# Mutating a nanobody against a DUF6756 family protein

The target was a DUF6756 family protein from a Pelagibius species.

Target sequence: MNTDLLANLRATVETLPAVKELESAKAQALVDNIAQKYVRDRGCIWWWENLAVAARTIDYGDSGAFGTIVKLTGPNPVVSLIVSDDEPEPWPVFKGPLSDVLHVVGEQWFFEYLLVDETENWCIFDTHHNRLVIAGDL

Starting nanobody, numbered sequentially along the chain: DVQLVESGGGVVQPGGSLRLSCVASGYTISANIVGWYRQAPGKEREKVAHIIGYVFIFYADSAKGRFTISRDESKNTVYLQMNSLRPEDTAAYYCRARDNSRGRDYWGQGTLVTVSS

A model of the two together, with the target as the first chain:
């Protein structure tokens, strides 16, 4: 795990009371559920290259990722931020309103992550290729 | 050749208003986070107001209810309307456009706001 990234994420989250870091067991349970539902080969570094379901890809160009994410999700849902960042599991998970979660992400240098809706019906991967990979009902 | 240029600063009495503008050149203001910071003498730079993902607006507690951030994409401009100004609002105000997805983090040179009687 990139320790500078995690420290900066946690520092930003402390300023946003609506965002919580999940306990390790709950984070692992969420990640397990997403892997079981969406991923063909969980052992790979980039899950978005190994999806077991059909996926959409959107290049977000000069618009930046956040505007595209907001257009996809609609008004401010509660989401889980999974901090994968080209690292093997386990991954930290933060949960909160999309507005606050994007604030957390935007204060960092780029890292790979995925967003999952509260009911686990979709996920969005923000990839190092400046494109989003979307799986599920979105 | 990307530049962010702030304007609209000046000297104003307590209770007064100012409107700050930030015009981008050589770059379309479409960053993930666009907004305003300020720095008073001897203090650390602090967030004032931001627009995240076009639609989500954040205000620092010190600005809430008095300041309004907005953007005009056709003019490539971000605004900060500051009402009910107080002496503690005295600072240099900086525009920032950040797109961490593309490694872009631009700051303006600042515009001075002085609130005094």
């Amino acid at each position: 795990m990139n320790t500078d990234l995690l420290a900066n994420l946690r520092a930003t989250v402390e300023t946003l009371p609506a965002v919580k870091e999940l306990e390790s067991a709950k984070a692992q349970a969420l990640v397990d559920n997403i892997a079981q539902k969406y991923v063909r080969d969980r052992g790979c570094i980039w899950w978005w290259e190994n999806l077991a379901v059909a996926a959409r890809t959107i290049d977000y160009g000069d618009s930046g990722a956040f505007g595209t994410i907001v257009k996809l999700t609609g008004p401010n849902p509660v989401v889980s931020l999974i901090v994968s960042d080209d690292e093997p599991e386990p991954w930290p998970v933060f949960k909160g309103p999309l507005s606050d979660v994007l604030h957390v992400v935007g204060e960092q240098w780029f890292f790979e992550y995925l967003l999952v809706d509260e009911t686990e019906n979709w996920c969005i991967f923000d990839t190092h290729h400046n494109r989003l990979v979307i799986a599920g009902d979105l | 050749d990307v530049q962010l240029v702030e304007s609209g600063g000046g000297v104003v009495q307590p209770g007064g208003s100012l409107r700050l503008s930030c015009v981008a050149s050589g770059y379309t203001i479409s960053a993930n986070i666009v907004g305003w910071y300020r720095q008073a003498p001897g203090k650390e730079r602090e967030k004032v107001a931001h627009i995240i993902g076009y639609v989500f607006i954040f205000y620092a507690d010190s600005a809430k209810g008095r300041f309004t951030i907005s953007r005009d994409e056709s003019k490539n401009t971000v605004y900060l309307q500051m009402n009910s100004l107080r002496p503690e609002d005295t600072a240099a105000y900086y525009c920032r456009a950040r797109d961490n997805s593309r490694g872009r983090d631009y700051w303006g040179q600042g515009t001075l706001v002085t609130v005094s009687s």

All structures and binding outcomes described here were computed predictions, not measurements.

## The binder's loops and the target's backbone

Given T28P, predicted binding was about the same, and the starting design remained the parent. Neither side chain at this CDR1 position made steady contact with the target, which may explain the tolerance.

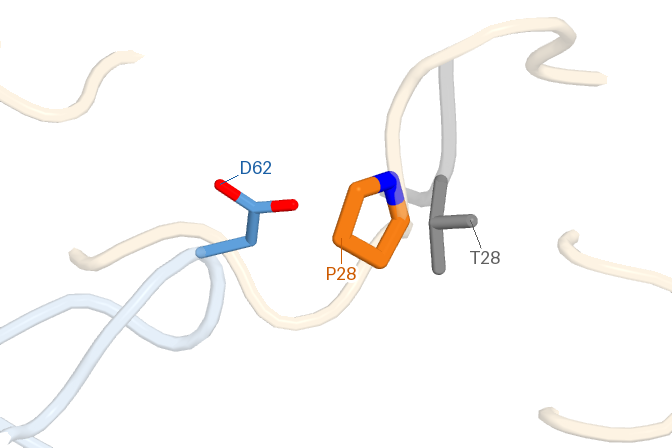
T28P near target D62, with the old side chain in gray, the new one in orange and target residues in blue. These views use one predicted model apiece and draw its polar contacts as dashes; a bond that most other predictions lack is treated as absent in the text.

With N100Q present, the binder's hold was predicted to loosen, so the mutation was dropped. In CDR3, asparagine had hydrogen-bonded to the backbone of target V105 and Q108. The longer glutamine lay against target V105, W109 and F110 without those bonds, and binder N32 and R102 also lost backbone bonds, suggesting a poor fit in this parent.

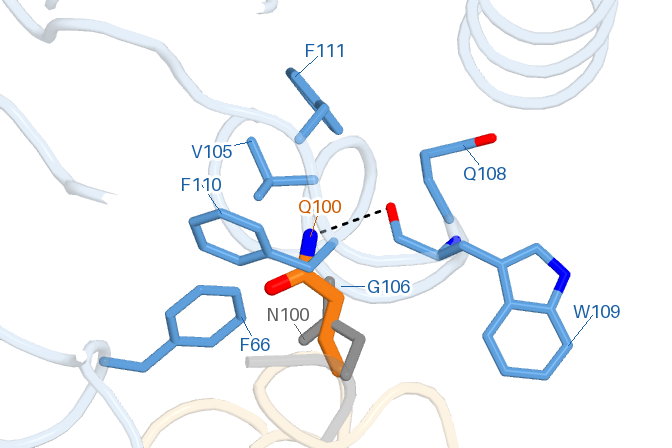
N100Q with target V105, Q108, W109 and F110.

Y54G/D99Y increased predicted affinity, and this design became the parent. Glycine removed a CDR2 contact with target G67. In CDR3, an aspartate that had only grazed target G64 became a tyrosine resting on target D62. Removing a negative charge near that acidic residue may have helped, although neither mutation was tried alone.

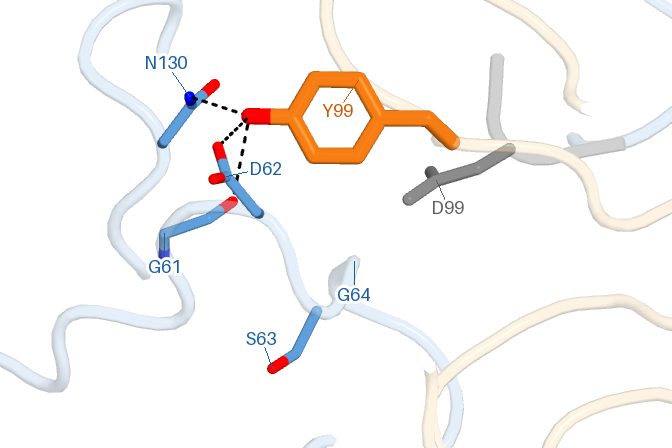
D99Y beside target G61, D62, S63 and G64.

## CDR2 and the target's helices

The modelled interaction of N32A/F56Y lost a great deal of strength against the parent. Alanine gave up the hydrogen bonds from binder N32 to the backbone of target A65 and F66. Tyrosine kept most of the packing of binder F56 and added backbone bonds to target G74 and N76. The CDR1 loss therefore seemed the likelier cause, though it was not isolated.

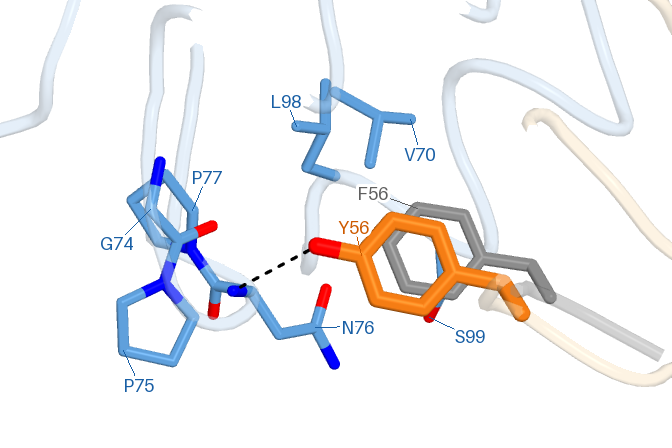
F56Y among target V70, G74, N76, L98 and S99.

The H50Q/I52Y/F58N/R102Y design showed sharply reduced predicted binding and could not be placed reliably on the target. In the parent, binder H50, I52 and F58 all met target H103, with I52 also against target F66 and L102. Crowding or stripping this patch may have been costly, but there were no dependable new contacts to check.

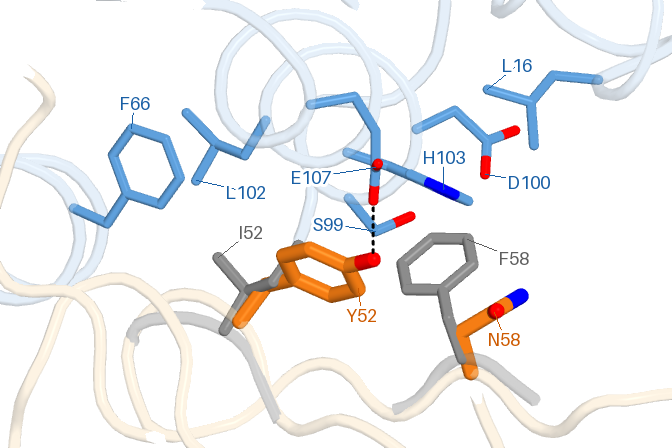
I52Y/F58N with target F66, S99, L102 and H103.

In F56S/N100Y, predicted recognition was far poorer than in the parent, again without a trustworthy binding arrangement. Serine removed the ring that had covered target V70, N76, L98, S99 and L102, while tyrosine added bulk where asparagine had met target Y60 and G64. Either could have been responsible.

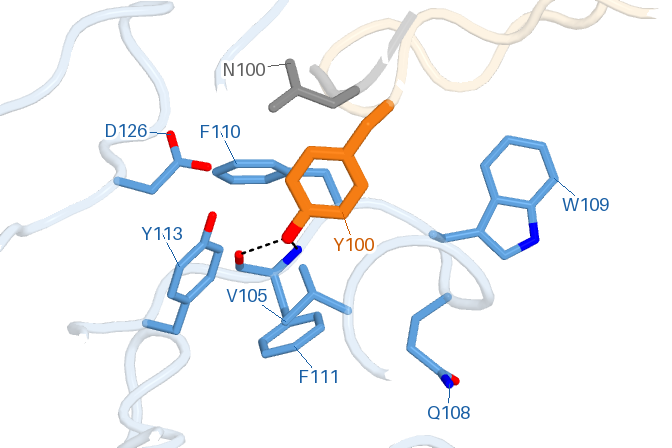
N100Y with target V105, Q108, W109 and F110.

Given I52V, binding was expected to be essentially unaltered, and the parent was kept. Valine is one carbon smaller but still reached target F66, L102 and H103, so another branched, nonpolar side chain apparently sufficed.

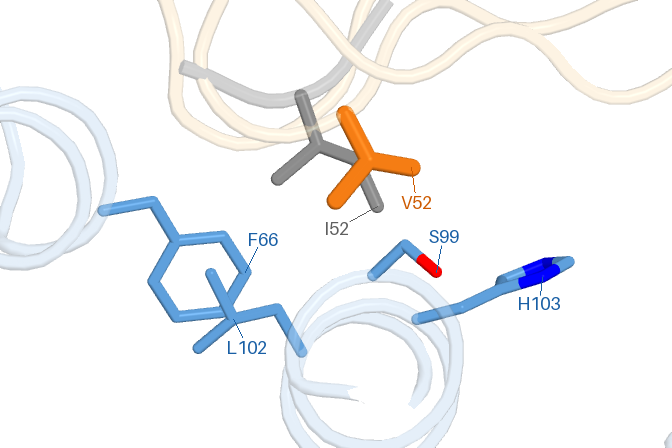
I52V against target F66, L102 and H103.

With I52V/F58H/R98F/R104V in place, the modelled hold loosened. Histidine bonded to target D100, but neither it nor binder V52 packed against target H103. Binder F98 lay on target G106 and E107 instead of bonding to the Q108 backbone, and binder position 104 stayed out of contact. The nanobody also shifted, and its K47 lost a salt bridge with target E107, so no single mutation could be blamed.

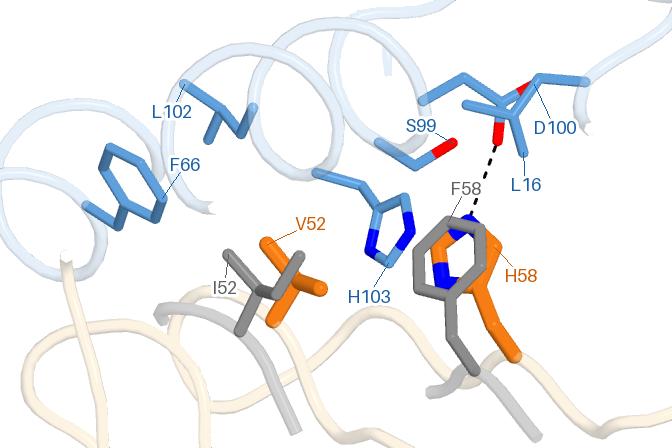
I52V/F58H with target F66, D100, L102 and H103.

## Around the target's S63 and W109 loops

Placing A31T on the binder decreased predicted affinity relative to the parent. Alanine had sat against target S63, with its backbone hydrogen-bonded to that of target G67. Threonine only brushed these residues, suggesting that its branched side chain prevented CDR1 from approaching as closely.

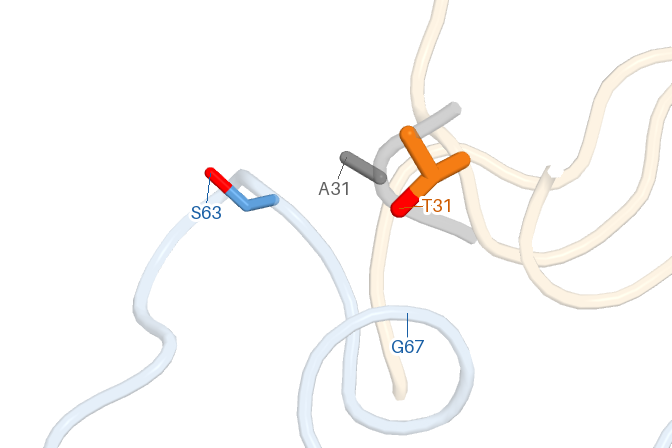
A31T beside target S63 and G67.

The computed interaction of F56M/S101K was far weaker than the parent's, and no reliable complex emerged. Flexible methionine may have filled the patch around target V70 and L98 less well than a flat ring. Alternatively, lysine may have been too long for a site where serine had bonded to target N130.

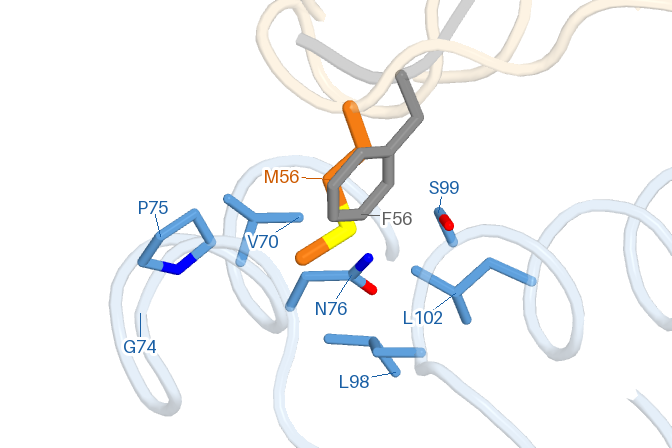
F56M among target V70, N76, L98 and L102.

The G103N design showed improved predicted binding and became the parent. Glycine in CDR3 had scarcely reached target W109, whereas asparagine packed against it and hydrogen-bonded to the backbone of target F110. Binder R98 and D105 also settled onto that tryptophan, so this single mutation appeared to draw its neighbors into the interface.

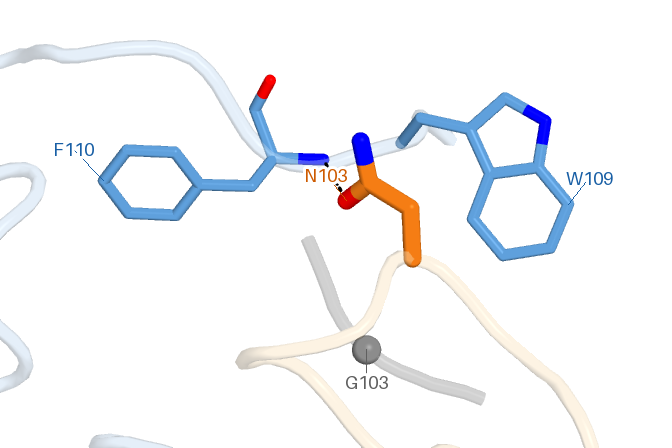
G103N with target W109 and F110.

In Y27M/I33V/F58R/R102N, modelled recognition was much poorer than in the parent. Methionine lost contact with target S63, and valine only skimmed target F66 and G106. Binder A31, H50 and R98 lost hydrogen bonds as well. The new arginine formed a salt bridge with target D100, which apparently could not offset these scattered losses.

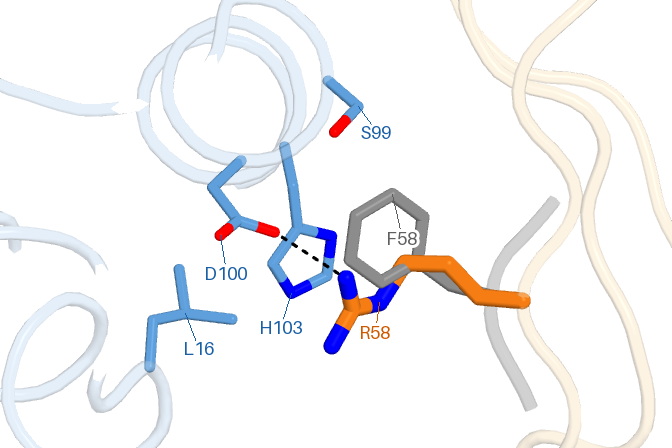
F58R with target S99, D100 and H103.

Given G53N/Y99T, expected binding was greatly diminished, and the binder's placement became uncertain. Glycine had lain close to target F66 and G67, where there may have been little room for a side chain. Threonine replaced a tyrosine that had bonded to target D62 and packed on D62 and S63. The two effects could not be separated.

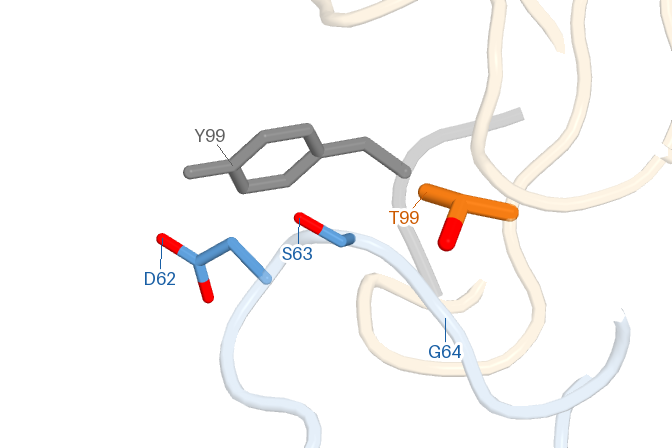
Y99T beside target D62, S63 and G64.

## CDR1 and CDR3 around target F66

With S30D/N32D/N100Q/R104V present, the hold was predicted to tighten, and this design became the parent. Binder D30 hydrogen-bonded to target S63 and, through its backbone, to target G64, whereas serine had made little contact. Binder D32 bonded to the backbone of target A65 and F66 rather than S63. Aspartate often suits the exposed backbone NH groups at the start of such a helix.

Binder Q100 turned glancing contacts into packing on target F66, V105, G106 and F110, with backbone bonds to Q108 and W109, while binder V104 made no steady contact. N100Q alone had been unfavorable in the starting design, so either its surroundings now suited it or the other mutations outweighed its cost.

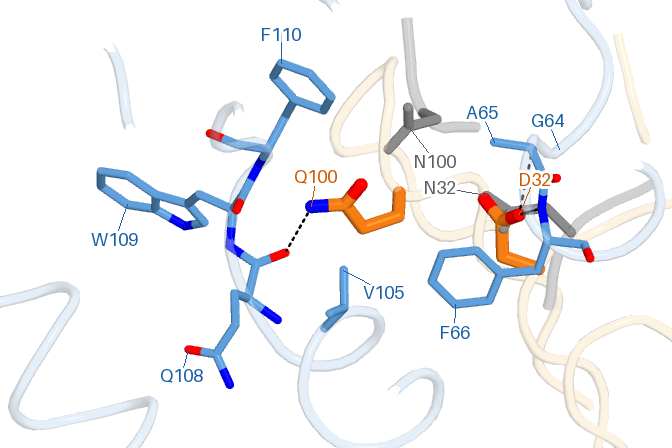
N32D/N100Q with target A65, F66, Q108, W109 and F110.

Adding R98F/S101G increased predicted affinity, and both mutations were carried forward. Phenylalanine exchanged arginine's bonds to the backbone of target G106 and Q108 for packing on target Q108 and W109. Glycine gave up close contact with target Y60 and F110 but may have let CDR3 adjust, since binder Q100 gained packing on target W109. R98F had earlier appeared in an unfavorable design where it did not pack on that tryptophan, so its value may depend on context.

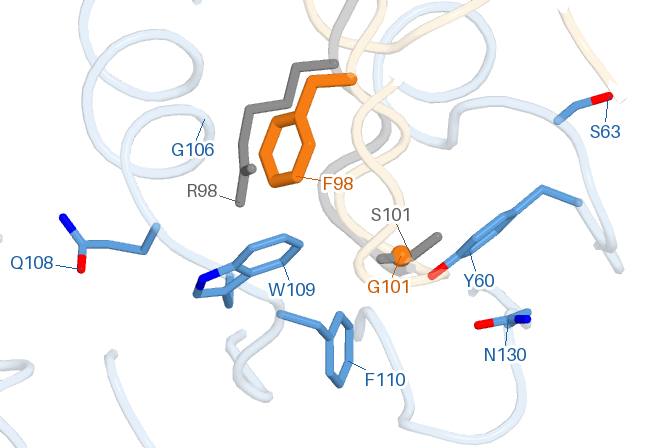
R98F/S101G with target Y60, Q108, W109 and F110.

The modelled interaction of D30S/I57P/V104L/D105E kept roughly the strength of the parent, which was retained. Serine lost the bond to target S63 but preserved the backbone bond to G64, suggesting that aspartate was dispensable there. Glutamate packed more closely on target W109, leucine only grazed it, and proline made no steady contact.

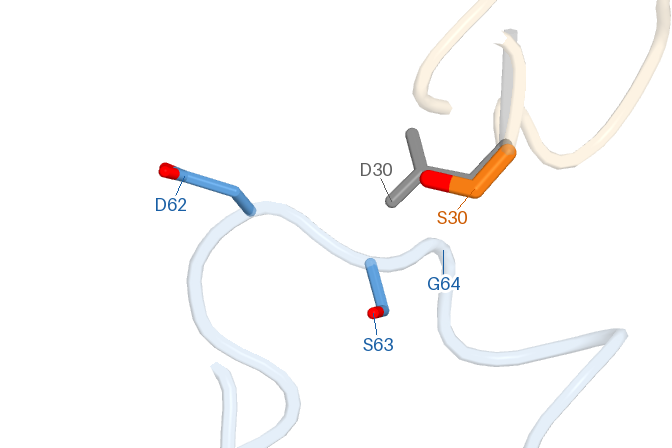
D30S beside target D62, S63 and G64.

The D32I/I52L design showed greatly reduced predicted binding and was set aside. Leucine retained contact with target F66, L102 and H103. Isoleucine still touched target F66, but its side chain could not bond to the backbone there or at A65, and binder D30 also lost its hydrogen bonds. As with N32A, losing a polar group at binder position 32 was the likelier cause, though it was never tested alone.

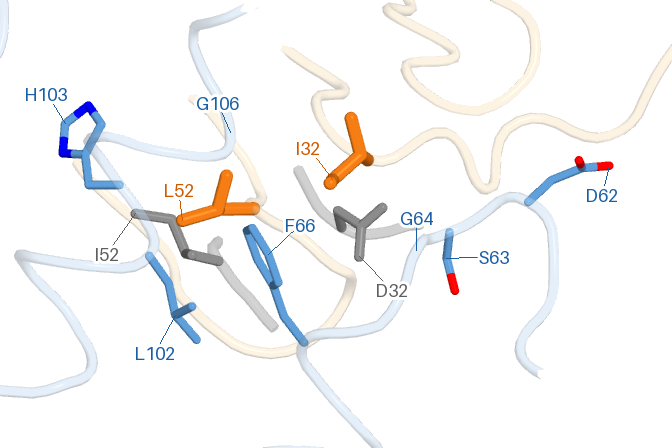
D32I/I52L with target G64, F66, L102 and H103.

## The interface as a whole

The best design was the one produced by adding R98F/S101G. It carried S30D/N32D/Y54G/R98F/D99Y/N100Q/S101G/G103N/R104V and was predicted to bind far better than the starting nanobody, with a confidently modelled interface.

Final sequence: DVQLVESGGGVVQPGGSLRLSCVASGYTIDADIVGWYRQAPGKEREKVAHIIGGVFIFYADSAKGRFTISRDESKNTVYLQMNSLRPEDTAAYYCRAFYQGRNVDYWGQGTLVTVSS

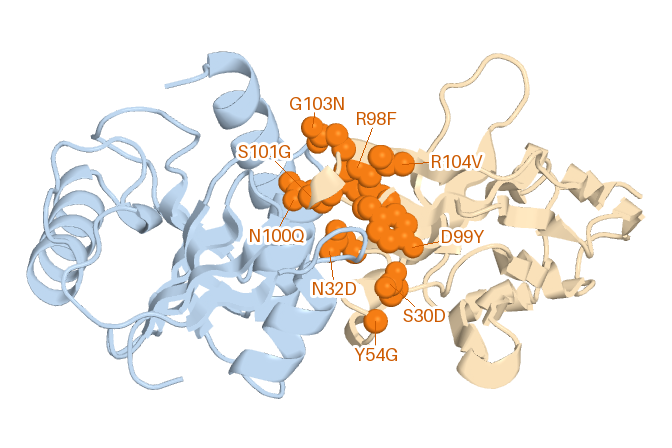
The final complex, with the target in pale blue, the binder in pale orange and side chains that differ from the start as orange spheres.

In CDR1, the predictions favored a small hydrogen-bond acceptor, aspartate or asparagine, at position 32 facing the backbone of target A65 and F66, with a compact alanine at 31. In CDR2, they favored nonpolar packing on the target's helices: isoleucine or valine at 52 against target F66 and L102, phenylalanine at 56 against target V70 and L98, and phenylalanine at 58 against target H103. Framework K47 supplied a salt bridge to target E107.

In CDR3, the predictions favored packing on target W109 and hydrogen bonding to the nearby backbone. Asparagine at binder position 103 had the clearest support, while binder F98, Y99, Q100 and G101 were favored only within combinations.

The predictions argued against threonine at binder position 31 and, from combined mutations, against nonpolar residues at 32 or replacing the phenylalanines at 56 and 58. They did not favor designs that gained a hydrogen bond or salt bridge in CDR2 while giving up the grip of CDR1 on the target's backbone.